# Fitting a nanobody to a bacterial HNH nuclease domain-containing protein

How does a binder hold a surface that is part grease, part backbone and part charge? That was the problem on this bacterial HNH nuclease domain-containing protein, where nonpolar helix residues lay beside loops in which acids and bases sat side by side. Every structure here was modelled, and every outcome came from comparing the models' interface scores, with nothing measured.

The target: MAVSTETRAIVRVAFGGRCGYCGVSETSVGGELEVDHFHPLAAGGSDDIENLVYACTACNRFKGDYAPAHDAPESLRLLRPQRDDFGAHVEETVHGRLIGLTPRGWFHIQRLHLNRP

The starting nanobody, numbered sequentially along its chain: QVQLQQSGGGLVQAGGSLRLSCAASGRTFSSRAMGWFRQAPGKEREFVGGIAPDADFITYADSVRGRFTISRDDAKATVYLQMNSLKPEDTAVYYCATASYLILLLSGEGASIWGQGTQVTVSS

The two are predicted to dock like this:
């Protein structure tokens, strides 16, 4: 863990206390979430705020060290919370399940298992 | 589709107060972050402050901290900017914007939906 307490607090506010990948609130899970490197450290990612995501344990676990090849098509790239508006790619149905509005939205849901029971 | 309608600008003497409003049309206001920006003549647009869907998560630019207050009313689908102790330097066109998360507003490139702008002029 290389992220300072100060940086962690900034990230938490920047994501409004919600997971940047699935939107679950820290109050719903009963505690503060984790700070994840969107581009993993193992793949050369940085500690810059532009690469940090407030993320629930489940999303962090399913994501792991996923890093697509630099020439991978857009349909194989996770949504980047710092650049991609989640609502443009994903919608919640009346039954609480998520559906993709774009191929990237569907990939994001499926890769991170966002419709988990 | 979400649209943002702004109101509440005008001319005010230094030291005075104004309240800006930004009303959203559409179903998703309560799930979105809202932010305020401003652009003075000849300057780049700058972030003023933002509020998450959970109103406990608010951030302000240093230049306005302690003088401006952001609030939201989900029942009216409206975000407010209360501006107190106004200075001539606060003169600008003020814009509201929305995004899924505050981080998108802070990045400067992340907001895709903007209000039309309202002029605030602070005379000395």
């Amino acid at each position: 863990m290389a992220v300072s307490t100060e940086t962690r607090a900034i990230v938490r506010v920047a994501f409004g206390g919600r997971c940047g990948y699935c939107g679950v609130s820290e109050t719903s899970v009963g505690g503060e979430l984790e700070v994840d490197h969107f581009h993993p450290l193992a793949a050369g990612g940085s500690d810059d705020i532009e690469n940090l995501v407030y993320a629930c344990t489940a999303c962090n676990r399913f994501k792991g060290d996923y890093a697509p090849a630099h020439d991978a098509p857009e349909s194989l790239r996770l949504l980047r919370p710092q650049r991609d508006d989640f609502g443009a790619h994903v919608e919640e149905t009346v039954h609480g399940r998520l559906i993709g509005l774009t191929p990237r939205g569907w990939f994001h849901i499926q890769r991170l298992h966002l419709n988990r029971p | 589709q979400v649209q943002l309608q702004q109101s509440g600008g005008g001319l005010v003497q230094a030291g005075g107060s104004l309240r800006l409003s930004c009303a959203a049309s559409g179903r998703t206001f309560s799930s979105r972050a809202m932010g305020w920006f401003r652009q003075a003549p000849g300057k780049e647009r700058e972030f003023v402050g933002g509020i998450a869907p959970d109103a406990d998560f608010i951030t302000y630019a240093d230049s306005v901290r302690g003088r401006f207050t952001i609030s939201r009313d989900d029942a009216k689908a409206t975000v407010y900017l209360q501006m107190n102790s106004l200075k001539p330097e606060d003169t600008a066109v003020y814009y509201c914007a929305t995004a899924s998360y505050l981080i998108l507003l802070l990045s400067g490139e992340g907001a895709s939906i903007w209000g039309q702008g309202t002029q605030v002029t602070v005379s000395s």

The nanobody began with CDR3 lying across the target's Ala14, Phe15 and the stretch from Gln82 to Gly87. Arg32 in CDR1 paired with target Asp85, while Phe57 in CDR2 rested near target Arg12. Each step was built on the running best and compared with it.

## F57Y, S100T and I103Q

With F57Y, S100T and I103Q, predicted binding was far weaker. The binder's Phe57 had covered target Arg12, Val13, Gly16 and Gly17, Ser100 had hydrogen-bonded to Asp85, and Ile103 had lain against Ala14, Phe15 and Gln82. The variant could not be placed reliably, so no substitution could be singled out.

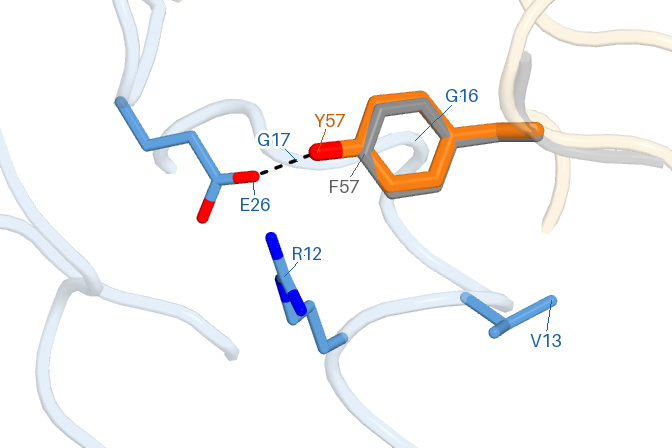
F57Y near target Arg12, Val13, Gly16, Gly17 and Glu26, with the old side chain gray, the new one orange and the target blue. Here and below, any dashes link polar atoms that lie close in one sampled model; the text counts only contacts that most of the models share.

## I58T and E109K

I58T and E109K together were superior by the score and became the running best. CDR2 position 58 only grazed target Val13, before and after. CDR3 position 109 went from brushing Arg83 to placing a like charge near it, hardly an obvious benefit. The binder's Ile103 gained packing on Pro81, but the contacts did not clearly explain the improvement.

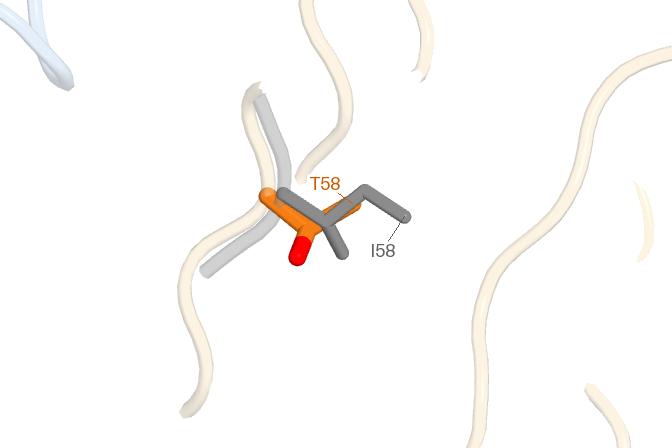
I58T, with no target residue near enough to draw.

## S112N

S112N left the score about level and was not kept. This CDR3 serine had only skimmed target Asp85, and asparagine found no lasting partner, suggesting a peripheral position.

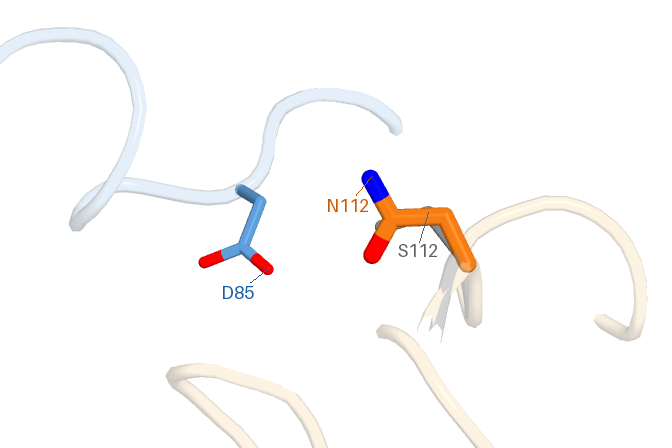
S112N beside target Asp85.

## T58G and L106T

The pair T58G and L106T was far inferior by the score. The old side chains had merely brushed target Val13 and Ala14, respectively, yet the variant had no dependable pose. Those faint contacts did not explain the loss, and glycine may have loosened CDR2.

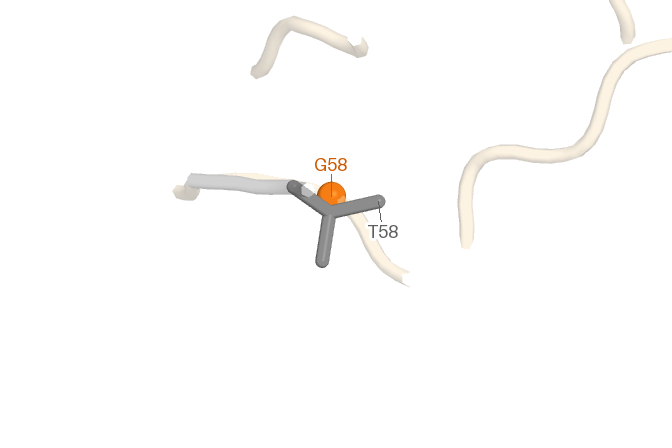
T58G, with the variant laid onto the earlier pose and no target residue close enough to show.

## R32K

R32K alone made predicted binding much weaker. Arginine had formed a salt bridge with target Asp85, which lysine scarcely reached, and the binder's Ile103 also lost Pro81. Charge was conserved, so arginine's reach and broad guanidinium group probably mattered.

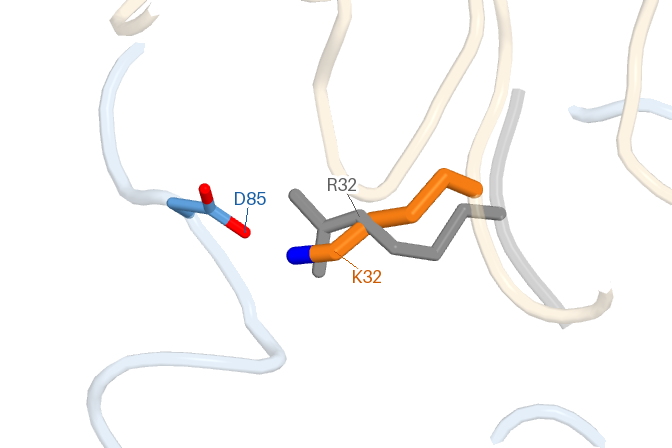
R32K opposite target Asp85.

## S107I

After S107I, predicted binding was much stronger, and this became the running best. The CDR3 serine had hydrogen-bonded to the backbone of target Gln82, whereas isoleucine packed against Ile49, Glu50 and Gln82. Nearby, the binder's Ile103 gained Ile49, Tyr101 gained Phe86 and Leu106 settled on Ala14, although Ser100 lost its bond to Phe86. Burying more nonpolar surface apparently outweighed the lost hydrogen bonds.

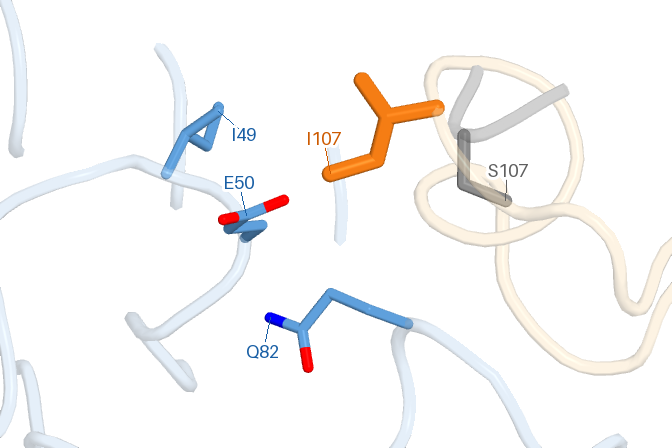
S107I among target Ile49, Glu50 and Gln82.

## S100Q and L104Y

Combining S100Q with L104Y gave a design far inferior by the score. The binder's Ser100 had bonded to target Arg18, Asp85 and Gly87, while Leu104 had lain along Pro81 through Asp85. Both replacements were larger and may have crowded the site, but no credible pose emerged to show it.

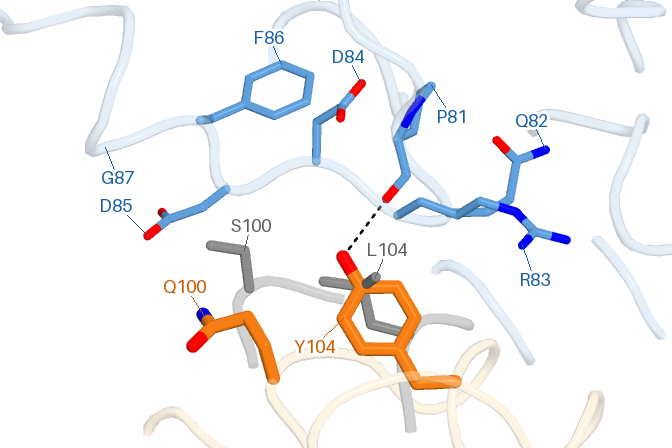
L104Y and S100Q along target Pro81 through Gly87.

## Y101L, L104K and G110K

Predicted binding became far weaker with Y101L, L104K and G110K. The binder's Tyr101 had spanned target Phe15, Arg18 through Gly20, and Phe86, while leucine met only Pro81. Lys104 retained Gln82 and bonded to the Asp84 backbone, and Lys110 found no stable partner where glycine had grazed Arg83. Both Arg32 and Ser100 lost their bonds to target Asp85, plausibly a major cost.

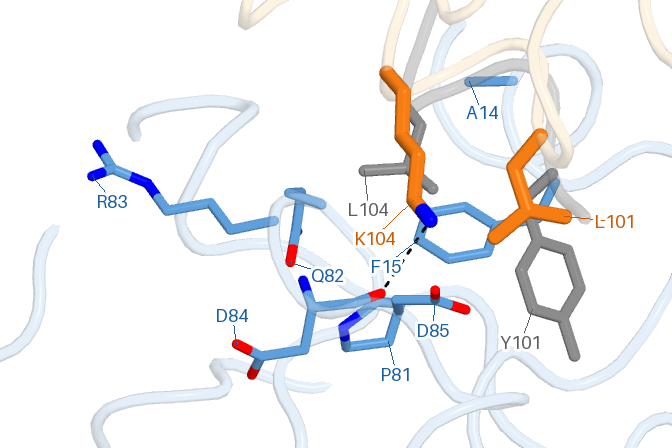
Y101L and L104K with target Ala14, Phe15 and Pro81 through Asp85.

## A111S

A111S made no appreciable difference to the score and was set aside. Alanine had held no consistent contact, and serine only brushed target Arg83 and Asp85. A new salt bridge between binder Arg27 and target Glu91 brought no evident benefit.

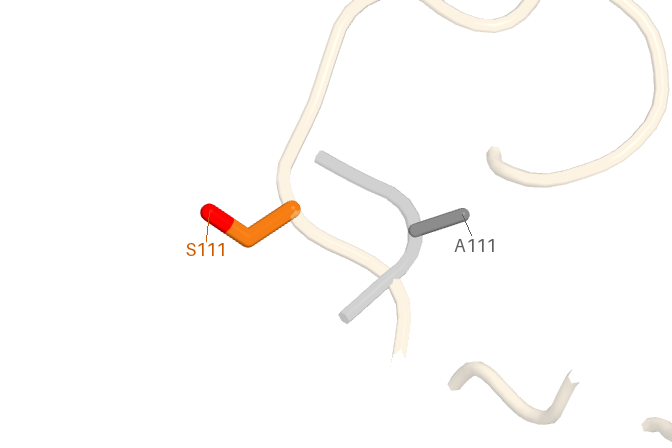
A111S, with no target residue within drawing distance.

## S100I and L104N

S100I with L104N proved greatly inferior by the score. Isoleucine, lacking a hydroxyl, kept none of Ser100's hydrogen bonds. Asn104 traded leucine's broad packing for bonds to the backbone of target Pro81 and Gln82. The binder's Arg32 also lost Asp85, so the new bonds apparently could not offset the disruption.

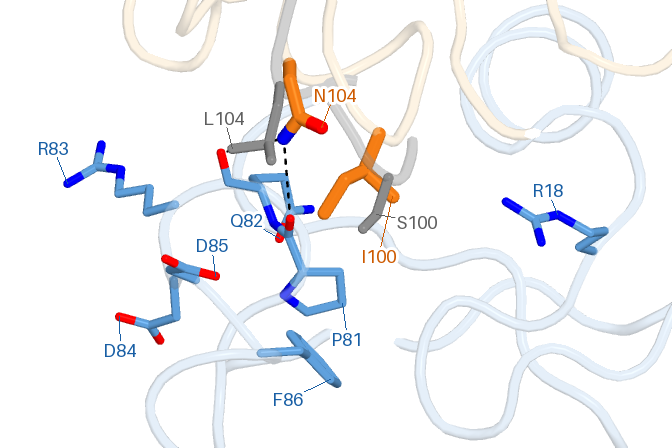
L104N and S100I near target Arg18 and Pro81 through Phe86.

## P53Y

P53Y gave weaker predicted binding. In CDR2, proline had hardly met target Arg18, whereas tyrosine packed against it and hydrogen-bonded to Ser25. The added contacts did not explain the decline, though proline may have helped shape the loop.

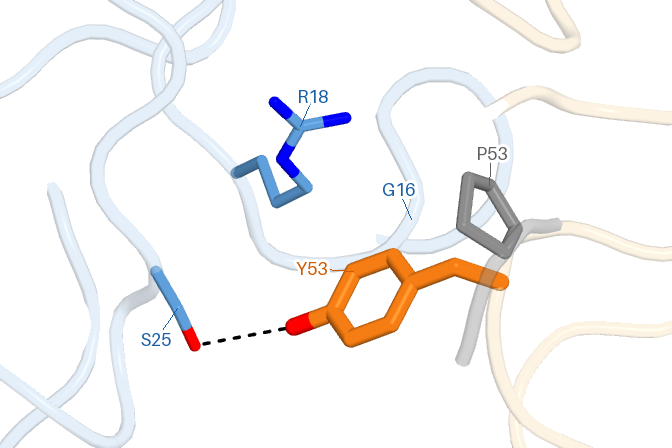
P53Y near target Gly16, Arg18 and Ser25.

## F57R

By the score, F57R was far inferior. Arginine stayed against target Gly16 and Gly17 and gained a backbone hydrogen bond and a salt bridge to Glu26. However, it gave up phenylalanine's packing on Arg12 and Val13 and put positive charge beside Arg12. This patch seemed to prefer a neutral ring.

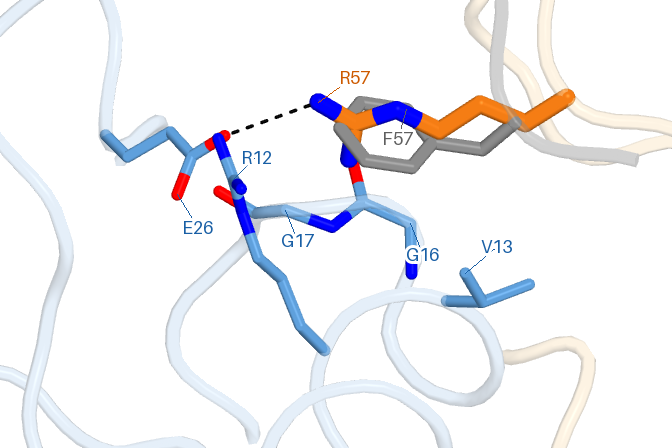
F57R beside target Arg12, Val13, Gly16, Gly17 and Glu26.

## S31A, I103Q and K109R

The trio S31A, I103Q and K109R left predicted binding much weaker. Ala31 lost serine's faint touch on target Arg18, and Arg109 approached the like-charged Arg83, where lysine had by then held no regular contact. Gln103 kept the backbone bond to Ala14 but lost isoleucine's packing on Ile49 and Pro81. A polar amide plausibly suited that nonpolar patch poorly, though it was not tested alone.

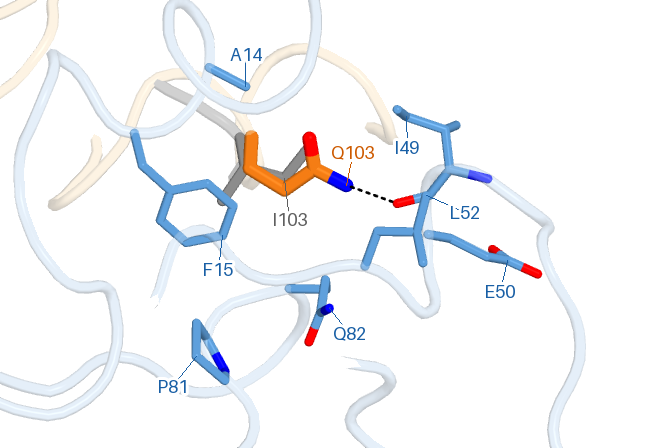
I103Q with target Ala14, Phe15, Ile49, Glu50, Leu52, Pro81 and Gln82.

## R32N, P53W and Y101V

R32N, P53W and Y101V were together far inferior by the score. None of the new residues held a persistent contact, and the nanobody adopted a different pose. Losing both the salt bridge to target Asp85 and the tyrosine's broad packing probably unseated it.

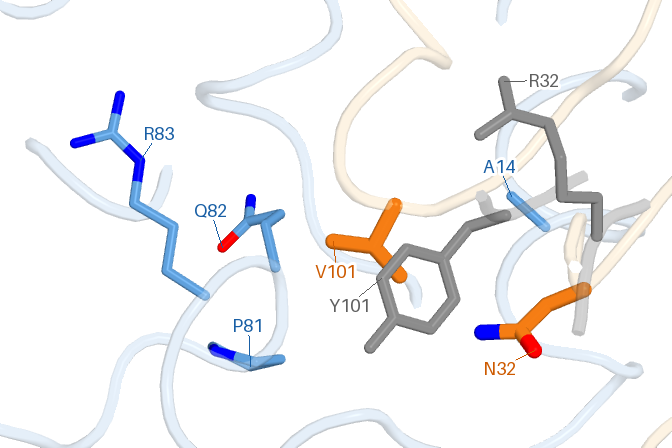
Y101V and R32N near target Ala14 and Pro81 through Arg83, with the old binder laid onto the new pose.

## Y101Q, L104T and L106I

With Y101Q, L104T and L106I, predicted binding was stronger, giving a new running best. Gln101 exchanged the ring's packing and bond to target Cys19 for a hydrogen bond to the Gly20 backbone. Thr104 covered less than leucine but bonded to the Pro81 backbone and still packed on Gln82. Ile106 stayed on Ala14.

Elsewhere in the binder, Ser100 regained the Phe86 backbone and Lys109 packed on Arg83, while some other backbone bonds disappeared. Polar groups meeting target backbone may have compensated for the lost packing, but no substitution could take the credit alone.

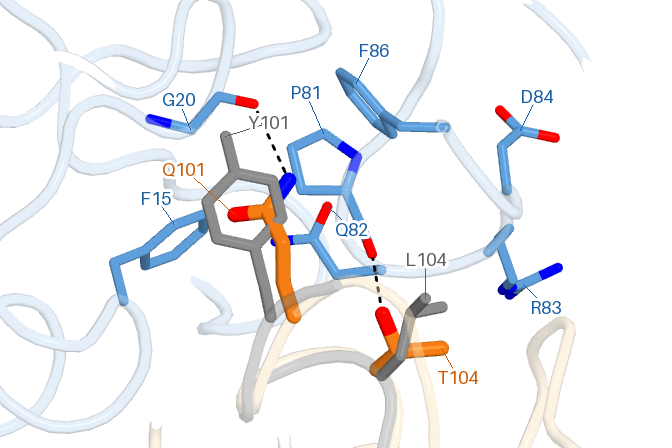
Y101Q and L104T with target Phe15, Gly20, Pro81 through Asp84, and Phe86.

## S100A, I103T and I106V

Predicted binding was far weaker for S100A, I103T and I106V. Ala100 could not make serine's hydrogen bonds to target Asp85 and Phe86. Thr103 kept its backbone bond to Ala14 but lost packing there and on Ile49 and Gln82, while Val106 only grazed Ala14. Each side chain had shrunk, probably leaving the interface underfilled.

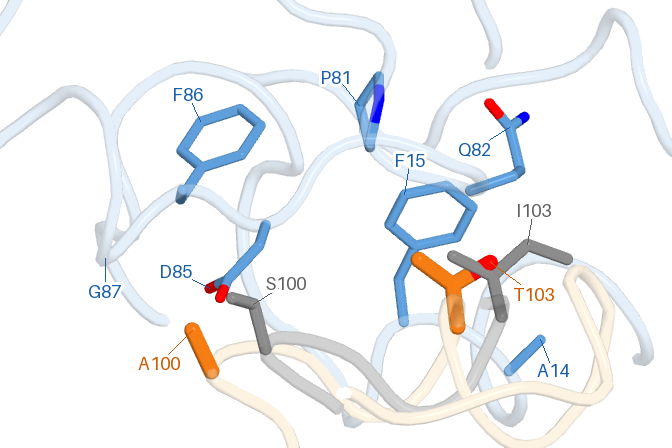
I103T and S100A near target Ala14, Phe15, Pro81, Gln82 and Asp85 through Gly87.

## R32L

R32L was inferior by the score. Leucine could not replace the salt bridge to target Asp85 and made no enduring contact. The binder's Ser100 rearranged its backbone bonds, and Thr104 slipped off Gln82. As with lysine, the result pointed to a specific role for arginine.

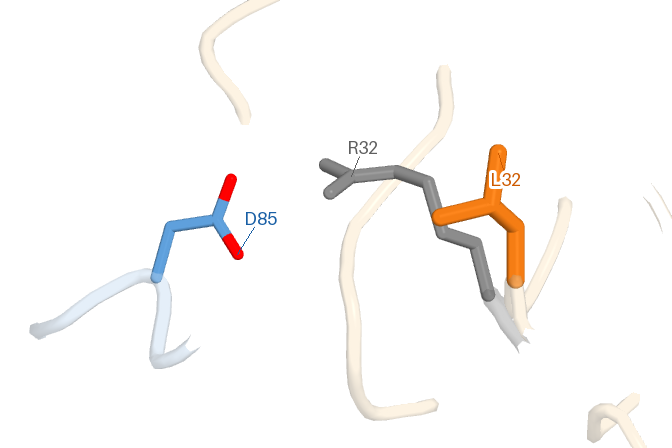
R32L opposite target Asp85.

## What this target wants from a binder

The overall best carried I58T, Y101Q, L104T, L106I, S107I and E109K. Its modelled interface was confident, and its predicted binding was far stronger than the starting design's.

The final sequence: QVQLQQSGGGLVQAGGSLRLSCAASGRTFSSRAMGWFRQAPGKEREFVGGIAPDADFTTYADSVRGRFTISRDDAKATVYLQMNSLKPEDTAVYYCATASQLITLIIGKGASIWGQGTQVTVSS

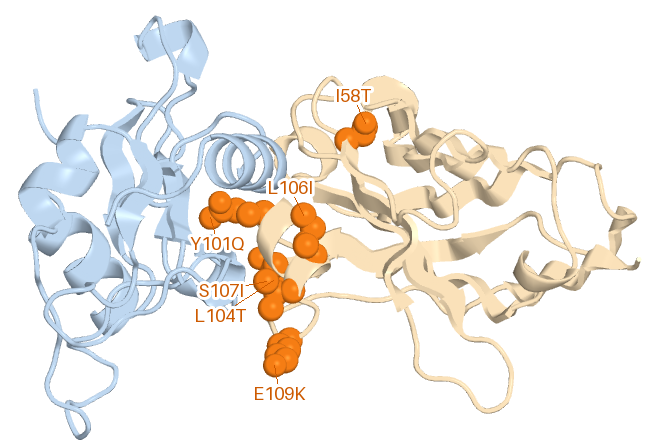
The final complex, with the target pale blue, the binder pale orange and the side chains that differ from the start as orange spheres.

On the binder, single substitutions gave the clearest lessons. The predictions favored arginine at 32 to pair with target Asp85, phenylalanine at 57 against Arg12, Gly16 and Gly17, and isoleucine at 107 against Ile49, Glu50 and Gln82.

Grouped substitutions suggested a small hydroxyl at 100 for Asp85, and branched nonpolar residues at 103 and 106 over Ala14, with Ile103 also reaching Phe15, Ile49 and Pro81. Glutamine at 101 and threonine at 104 suited the target's backbone when introduced together with Ile106. Lys109 ended in a salt bridge with Glu50, despite lying near Arg83.

The predictions disfavored replacing Arg32, putting positive charge at 57 or tyrosine at 53, and every combination that altered Ser100 or made position 103 polar. New contacts alone were no guarantee, and the favored designs kept the Asp85 pairing while filling the nonpolar patch around Ile49.